Student: CtsR, a transcriptional regulator from Bacillota, has a loop phenylalanine that this nanobody packs against. What are we starting from?

The target: MARLSDIIEEFIKEMFNNNSNNNVIFIKRNELADQFRCAPSQINYVLTTRFTYEKGYLIESKRGGGGHIAIKQLEKDCFNNREEVINESIGDTITYHNASALLDHLHESEIISKRECEIMKMAVNDRSLASSENRNKVRADILKGMIMIILS

The starting nanobody: QVKLEESGGGSVQAGGSLRLSCAASGHIRNINAMGWFRQVPGKEREGVARIRAGDGRTWYADSVRDRFTISQDNAKNTVYLQMNSLKLEDTAIYYCTLELRVPALPGLTRNVWGQGTQVTVSS

Backbone model:
Amino acid sequence: MARLSDIIEEFIKEMFNNNSNNNVIFIKRNELADQFRCAPSQINYVLTTRFTYEKGYLIESKRGGGGHIAIKQLEKDCFNNREEVINESIGDTITYHNASALLDHLHESEIISKRECEIMKMAVNDRSLASSENRNKVRADILKGMIMIILS
Amino acid sequence: QVKLEESGGGSVQAGGSLRLSCAASGHIRNINAMGWFRQVPGKEREGVARIRAGDGRTWYADSVRDRFTISQDNAKNTVYLQMNSLKLEDTAIYYCTLELRVPALPGLTRNVWGQGTQVTVSS
């Protein structure tokens, strides 16, 4: 006997399969609850337990609880689109403040060691890049390369 | 610290089968996928098979499709590679991989690599 939570989960997963190359779907909590004849809290339960970051999903609510919910499927089924994602995440330019904050977050998440973090900060700080006319662009390029190596 | 322990490699005659296993241990969080790569000396490492942790969706290199099967045991953080109809060209060092999501960079993963296990196919 299929549980309601499993049925709702499968329906949402099929929405991704039916949207060719789209990795984002949109749902309205109350409409889905009405479709399955359940409380909106049951939809919330499914979203928070079955569509977690650990399972490769991001849930984004658009202004409050009763409205639209975006479910983003992180990472497509290919081995190497990493460079593309890094380019979009870092951008063409980055300030030292934002680069340093990112490196701090990687250290806090135990992705890099304290020593690695300090070396990377030195590599991209304003003093190290003092001879560049386009510091923020060079900083972004260096950071992207470092992150590619660290994550590989 | 996450560690990967590979087993099941060895020598086999062409047409034979092997089953590789890889168990992940340690503080394991944010698993995106597990998979297998292989490397022939002097060549670049190539992907063989991958299984996404969240929904079990699989991917296979064209060279191994229909001969290899990847599966997982979520309760044991273990991934398996069943290799059937082995060919001489499948000779390589096979590496287990674990892809971990990086919270600070949504959409990106970090790889953890095993030590590698030798698979040798002879005529």
């Amino acid at each position: 006997m299929a549980r309601l939570s499993d049925i709702i989960e499968e329906f949402i997963k099929e929405m991704f399969n039916n949207n060719s190359n789209n990795n984002v779907i949109f749902i309205k909590r109350n409409e889905l609850a009405d479709q399955f004849r359940c409380a909106p809290s049951q939809i919330n339960y499914v979203l928070t337990t079955r569509f977690t970051y650990e399972k490769g999903y991001l849930i984004e609510s658009k202004r409050g609880g009763g409205g639209h919910i975006a479910i983003k499927q992180l990472e497509k089924d290919c081995f190497n689109n990493r460079e593309e994602v890094i380019n979009e995440s870092i951008g063409d330019t980055i300030t030292y403040h934002n680069a340093s904050a990112l490196l701090d977050h990687l250290h806090e998440s135990e992705i890099i060691s304290k020593r690695e973090c300090e070396i990377m900060k030195m590599a991209v700080n304003d003093r190290s890049l003092a001879s560049s006319e386009n510091r923020n662009k060079v900083r972004a390029d260096i950071l992207k390369g470092m992150i590619m190596i660290i994550l590989s | 610290q996450v560690k990967l322990e590979e087993s099941g490699g060895g020598s086999v005659q062409a047409g034979g089968s092997l089953r590789l296993s890889c168990a992940a241990s340690g503080h394991i969080r944010n698993i995106n996928a597990m998979g297998w790569f292989r490397q022939v000396p002097g060549k670049e490492r190539e992907g063989v098979a991958r299984i996404r942790a969240g929904d079990g969706r699989t991917w296979y290199a064209d060279s191994v499709r229909d001969r290899f099967t990847i599966s997982q045991d979520n309760a044991k953080n273990t991934v398996y590679l069943q290799m059937n109809s082995l060919k001489l060209e499948d000779t390589a060092i096979y590496y287990c991989t674990l892809e971990l999501r990086v919270p600070a960079l949504p959409g990106l993963t970090r790889n953890v690599w095993g030590q590698g296990t030798q698979v040798t196919v002879s005529s």

Tutor: Numbering runs sequentially along each chain, with no antibody scheme. The binder's Phe37, Arg50 and Trp59 meet that residue, the target's Phe79, while CDR3 lies against target helices bearing Leu102, Ile147 and Leu151. All structures and binding changes here are computed predictions, not measurements. Each mutant is compared with the reference, the best design so far.

Student: Would you keep or drop the binder's Asn32 to Asp, in CDR1?

Tutor: Keep it; predicted binding improves, so it becomes the reference. Asn32 only grazes the target's Glu75, and Asp32 has no steady partner. The pose shifts, but the contacts don't explain the gain.

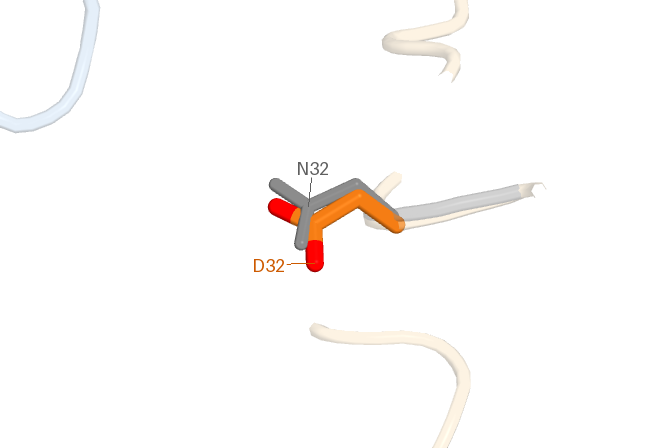
Asn32 to Asp, the old binder overlaid on the new pose, with the old side chain gray, the new orange, and no target residue (blue elsewhere) near enough to draw. Throughout, dashed lines are the polar contacts of just the one model drawn; the text goes by what most predictions agree on, which may be fewer bonds.

Student: Does it bind better with Thr109 to Ile in CDR3?

Tutor: No, it is predicted to bind worse. Thr109 hydrogen-bonds through its backbone to the target's Arg82, and the mutant has no reliable pose. Isoleucine has the same backbone, so perhaps threonine's smaller, polar side chain helps position it.

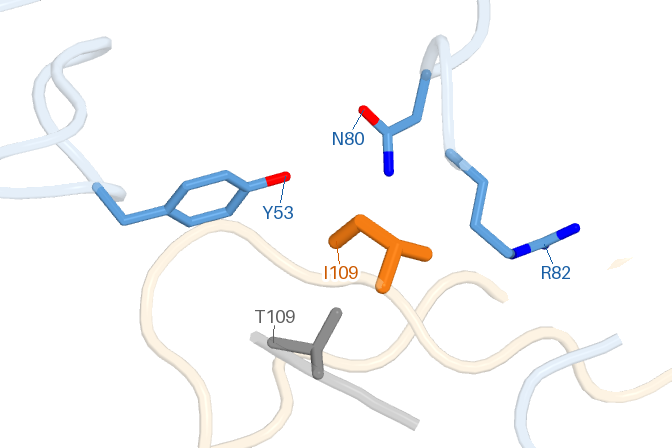
Thr109 to Ile, with the target's Tyr53, Asn80 and Arg82.

Student: How would you classify Pro106 to Ala, also in CDR3?

Tutor: Affinity-reducing, by prediction. Proline brushes the target's Val85 and Ser89; alanine brushes only Val85, and the pose moves. With so little contact involved, the ring may matter mainly for shaping the loop.

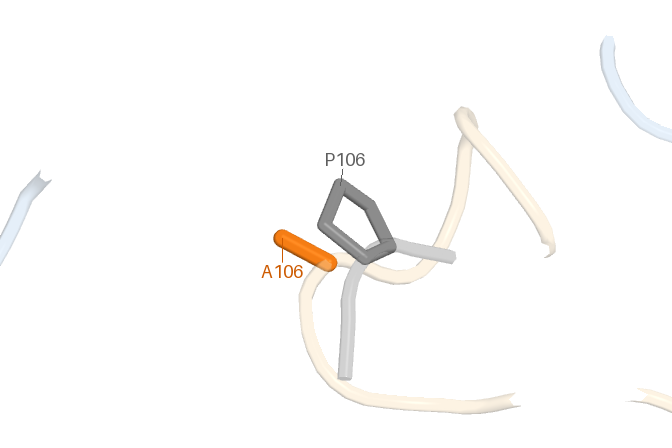
Pro106 to Ala, with no target residue close enough to draw.

Student: Good or bad for binding: Arg50 to Leu and Trp59 to Leu in CDR2, with Arg101 to Tyr and Leu108 to Ala in CDR3?

Tutor: Very good in the prediction, and all four enter the reference. The binder resettles. Leu50 packs against the target's Lys76 and Phe79, where arginine met Cys78 and Phe79. Leu59 covers Lys76 through Phe79, where tryptophan met Glu75, Cys78 and Phe79. Tyr101 rests on the target's Tyr53, whereas Arg101 had no steady partner in the outgoing reference. Ala108 gives up most of leucine's packing on Arg82, Val85, Ile86 and Leu151.

Elsewhere, the binder's Asp32 and Glu99 form salt bridges with Lys76, and its Arg52 bonds to the target's Leu74 backbone. Its Val102 leaves the target's Ile111, and its Trp113 loses a bond to Ser152. Removing a positive charge near Lys76 could help, but no single replacement can take the credit.

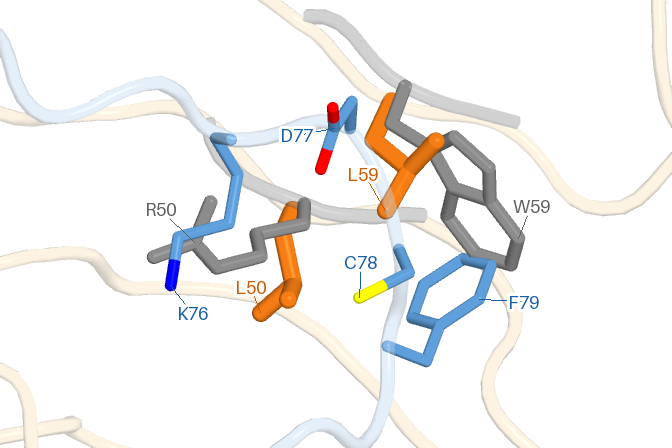
Trp59 to Leu and Arg50 to Leu, the old binder overlaid on the new pose, with the target's Lys76, Asp77, Cys78 and Phe79.

Student: Keep or drop Arg110 to Lys in CDR3?

Tutor: Keep it; modelled binding improves, making this the reference. Arginine packs against the target's Ile111 and Leu151. Lysine retains Leu151 and hydrogen-bonds to the Ile111 backbone, which its slimmer tip may reach more easily. The binder's Val102 regains Ile111, while its Pro103 and Arg52 add packing on Ser109 and Leu74, respectively.

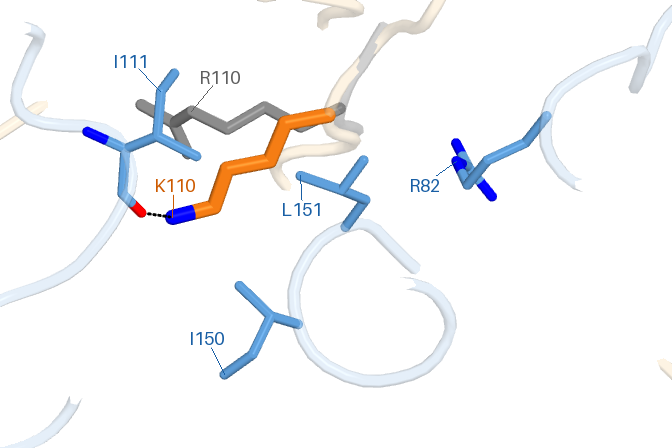
Arg110 to Lys, with the target's Arg82, Ile111, Ile150 and Leu151.

Student: Is binding better with Gly54 to Ser in CDR2, plus Val102 to Ile, Pro103 to Ala and Pro106 to Lys in CDR3?

Tutor: No, it is computed to be far worse. Ser54 loses glycine's faint touch on the target's Glu54, Ile102 keeps Ile111 and Leu151, and Ala103 loses Ser109. Lys106 trades a brush with Val85 for Asn21, Ser89 and a bond to the Glu88 backbone. The pose shifts, costing the binder's Arg29 its salt bridge to Glu110, Leu50 its Phe79 packing and Arg52 its Leu74 bond. Removing both prolines may loosen CDR3, though the blame can't be apportioned.

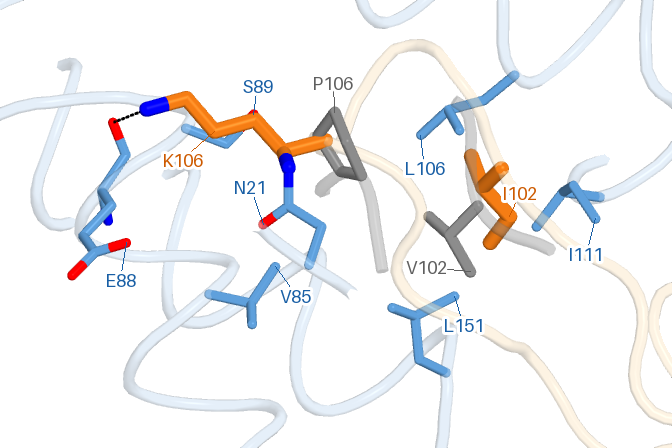
Pro106 to Lys and Val102 to Ile, the old binder overlaid on the new pose, with target residues including Asn21, Glu88, Ser89, Ile111 and Leu151.

Student: Where would you class Lys110 to Pro?

Tutor: As strongly affinity-reducing in the model. The Ile111 bond and Leu151 packing give way to a faint touch on the target's Arg82. The binder moves: its Phe37 swaps Phe79 for Glu75 and Lys76, and its Asp32 loses the salt bridge. Proline lacks lysine's reach and donor group, and may also bend the backbone.

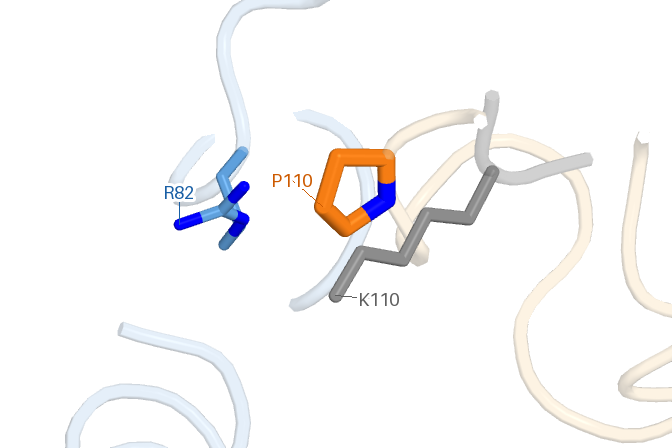
Lys110 to Pro, the old binder overlaid on the new pose, with the target's Arg82.

Student: Is Leu50 to Phe good or bad?

Tutor: Very bad for predicted binding. Phenylalanine keeps the target's Phe79 but loses Lys76. In the altered pose, the binder's Asp32 also loses Lys76, Phe37 loses Phe79, and Arg52 loses its Leu74 bond. The ring is probably too bulky here.

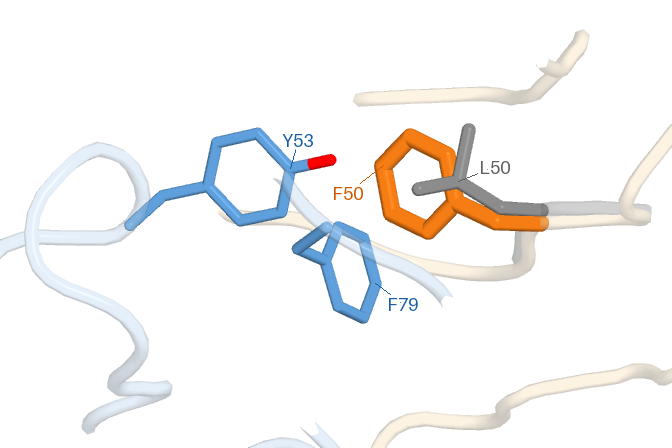
Leu50 to Phe, the old binder overlaid on the new pose, with the target's Tyr53 and Phe79.

Student: Would you keep Tyr101 to Trp, Leu105 to Ile, Ala108 to Trp and Asn111 to Glu, all in CDR3?

Tutor: Drop them; predicted binding suffers badly. In the reference, Tyr101 meets the target's Tyr53, Leu105 meets Leu102 and Ile147, Ala108 meets Val85, and Asn111 bonds to Arg82 and Leu151. The mutant has no trustworthy pose, so crowding by the tryptophans is only a guess.

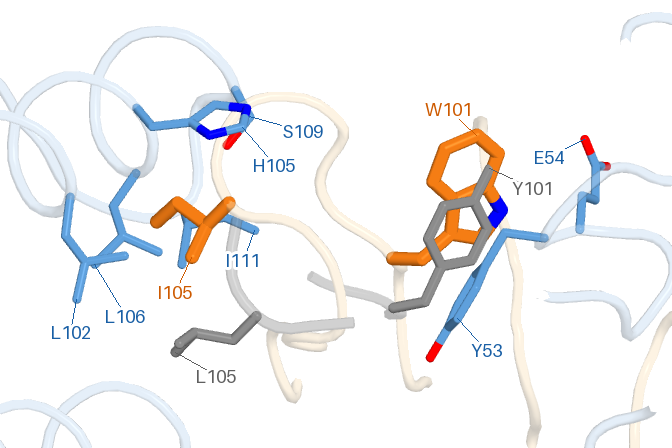
Tyr101 to Trp and Leu105 to Ile, laid onto the reference pose, with target residues including Tyr53, Leu102, His105 and Leu106.

Student: Does the binder do better with Asn111 to Leu?

Tutor: No, its modelled binding is worse. The backbone bond with the target's Leu151 survives, but the hydrogen bond to Arg82 becomes mere packing, and the binder's Leu50 loses Lys76. Arg82 seems to prefer a partner that can accept a hydrogen bond.

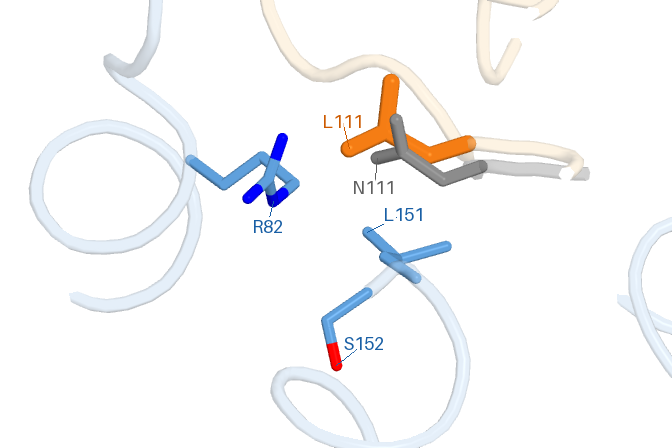
Asn111 to Leu, with the target's Arg82, Leu151 and Ser152.

Student: How does Ile31 to Tyr in CDR1 classify?

Tutor: Neutral for predicted affinity, so Ile31 stays. Neither side chain has a steady target contact. The neighboring Asn30 gains a bond to the target's Ser109 backbone, without evident benefit.

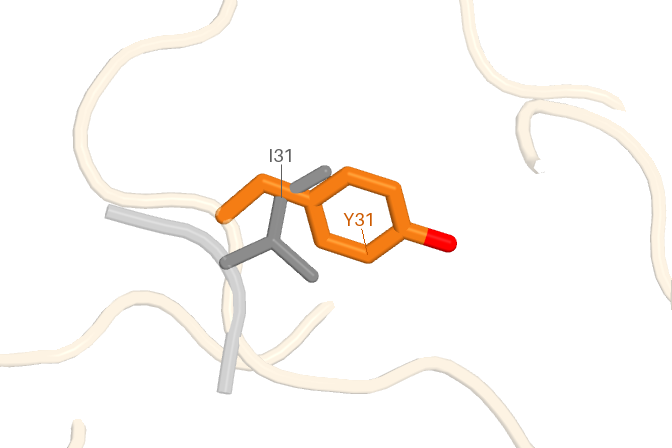
Ile31 to Tyr, with no target residue close enough to draw.

Student: Good or bad: Pro106 to Asp?

Tutor: Bad, the prediction says. Both residues merely skim the target's Val85, but the binder's Pro103, Ala104 and Ala108 lose their packing on Ser109, Leu106 and Val85, respectively. As with alanine, this suggests proline holds its neighbors in place.

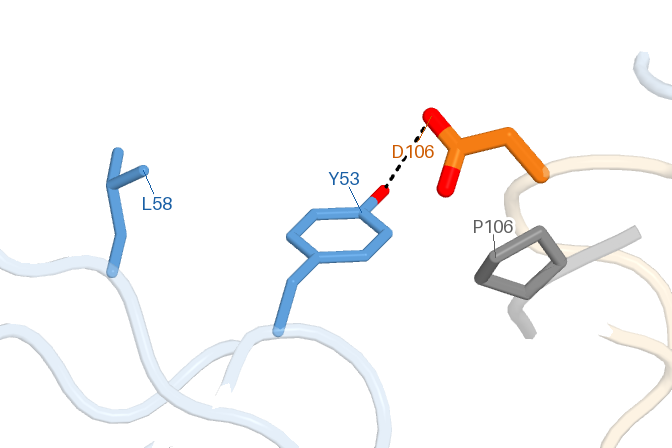
Pro106 to Asp, with the target's Tyr53 and Leu58.

Student: Keep or drop Ile31 to Asn and Asp32 to Gly in CDR1, with Ala104 to Ser and Leu105 to Arg in CDR3?

Tutor: Drop them; computed binding falls sharply. No dependable pose emerges. Ile31 has no steady contact to lose, but Asp32 pairs with the target's Lys76, Ala104 packs on His105 and Leu106, and Leu105 on Leu102 and Ile147. Removing a salt bridge or putting a charge into that greasy patch could each hurt.

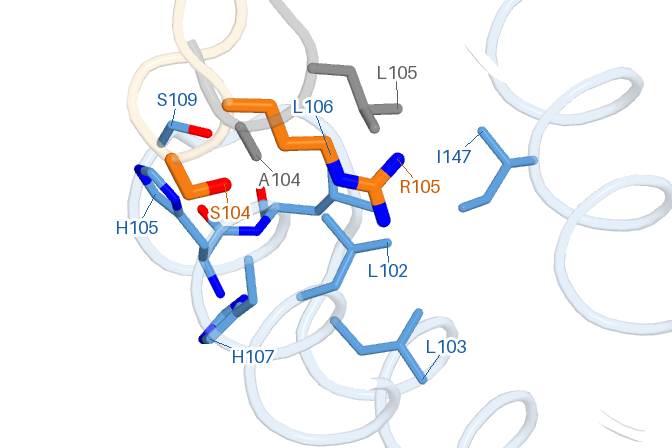
Leu105 to Arg and Ala104 to Ser, laid onto the reference pose, with target residues including Leu102, His105, Leu106 and Ile147.

Student: Does Tyr101 to His make it bind better?

Tutor: No, predicted binding is about the same, and tyrosine stays. Histidine keeps the target's Tyr53 and adds Glu54. The binder's Arg52 gains a bond to the Glu75 backbone, while Leu50 loses Lys76. Either ring appears to serve.

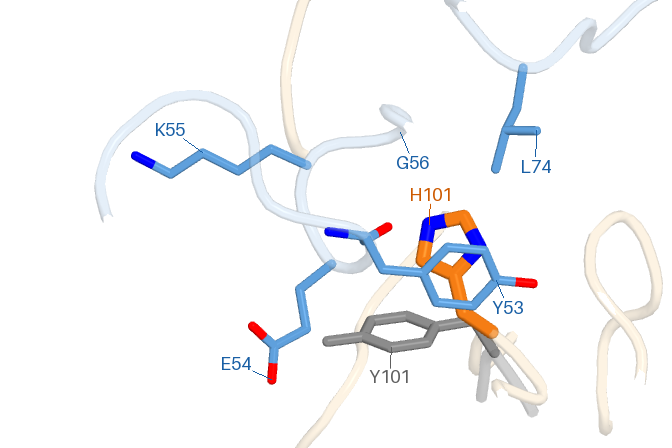
Tyr101 to His, with the target's Tyr53, Glu54, Lys55, Gly56 and Leu74.

Student: How would you classify Lys110 to Ile?

Tutor: Strongly affinity-reducing, as modelled. Isoleucine keeps the target's Leu151 but cannot supply the bond to Ile111, and the binder's Val102, Pro103 and Ala108 lose packing too. With the arginine and proline results, this suggests a need for a long, slim hydrogen-bond donor.

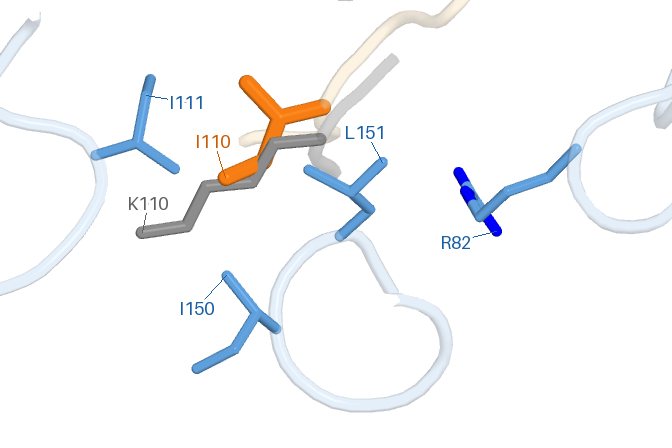
Lys110 to Ile, with the target's Arg82, Ile111, Ile150 and Leu151.

Student: Good or bad: Asn30 to His and Asp32 to Glu in CDR1, Thr58 to Trp in CDR2, and Asn111 to Glu in CDR3?

Tutor: Very bad for expected binding. Asn30 and Thr58 only graze the target's Ser109 and Lys76, while Asp32 pairs with Lys76 and Asn111 bonds to Arg82 and Leu151. The glutamates might seem to suit those positive partners, but the mutant's placement is too uncertain to identify a cause.

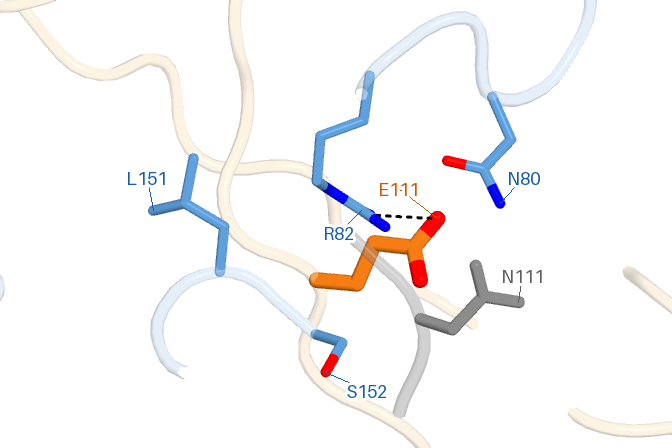
Asn111 to Glu, with the target's Asn80, Arg82, Leu151 and Ser152.

Student: Would you keep Val102 to Thr in CDR3?

Tutor: Drop it; predicted binding suffers greatly. Threonine keeps the target's Ile111 and bonds to Ser109, but loses Leu151. The pose shifts, and although the binder's Leu105 and Lys110 gain contacts, its Phe37 and Leu50 leave Phe79 and Arg52 loses its Leu74 bond. The two residues are similar in shape, so nonpolar character seems to matter.

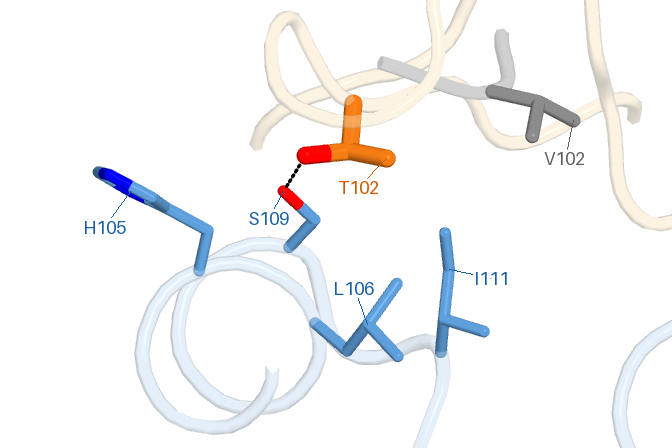
Val102 to Thr, the old binder overlaid on the new pose, with the target's His105, Leu106, Ser109 and Ile111.

Student: Which design is best overall?

Tutor: The one with Asp32, Leu50, Leu59, Tyr101, Ala108 and Lys110. It is predicted to bind far better than the start, with a confidently modelled interface.

Its sequence: QVKLEESGGGSVQAGGSLRLSCAASGHIRNIDAMGWFRQVPGKEREGVALIRAGDGRTLYADSVRDRFTISQDNAKNTVYLQMNSLKLEDTAIYYCTLELYVPALPGATKNVWGQGTQVTVSS

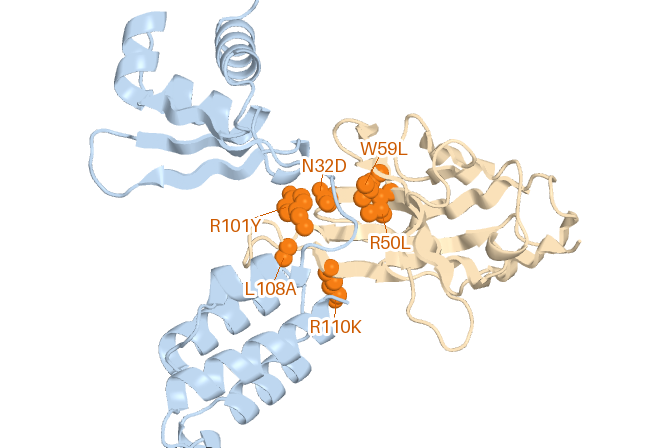
The whole final complex, target pale blue and binder pale orange, with side chains that differ from the start as orange spheres.

Student: So what does this target want from a binder?

Tutor: Around the target's Lys76 and Phe79, the predictions favor the binder's Phe37, Leu50 and Leu59 for packing, with acidic Asp32 and Glu99 facing the lysine. At the helices, they favor nonpolar Val102, Ala104 and Leu105, with Tyr or His at 101 against the target's Tyr53. Some of these choices are never tested alone.

Single replacements support the binder's Lys110 bonding to the target's Ile111 backbone, Asn111 and Thr109 facing Arg82, and Pro106, probably for loop shape. The predictions disfavor phenylalanine at binder position 50, threonine at 102, alanine or aspartate at 106, and hydrophobic replacements at 109 through 111.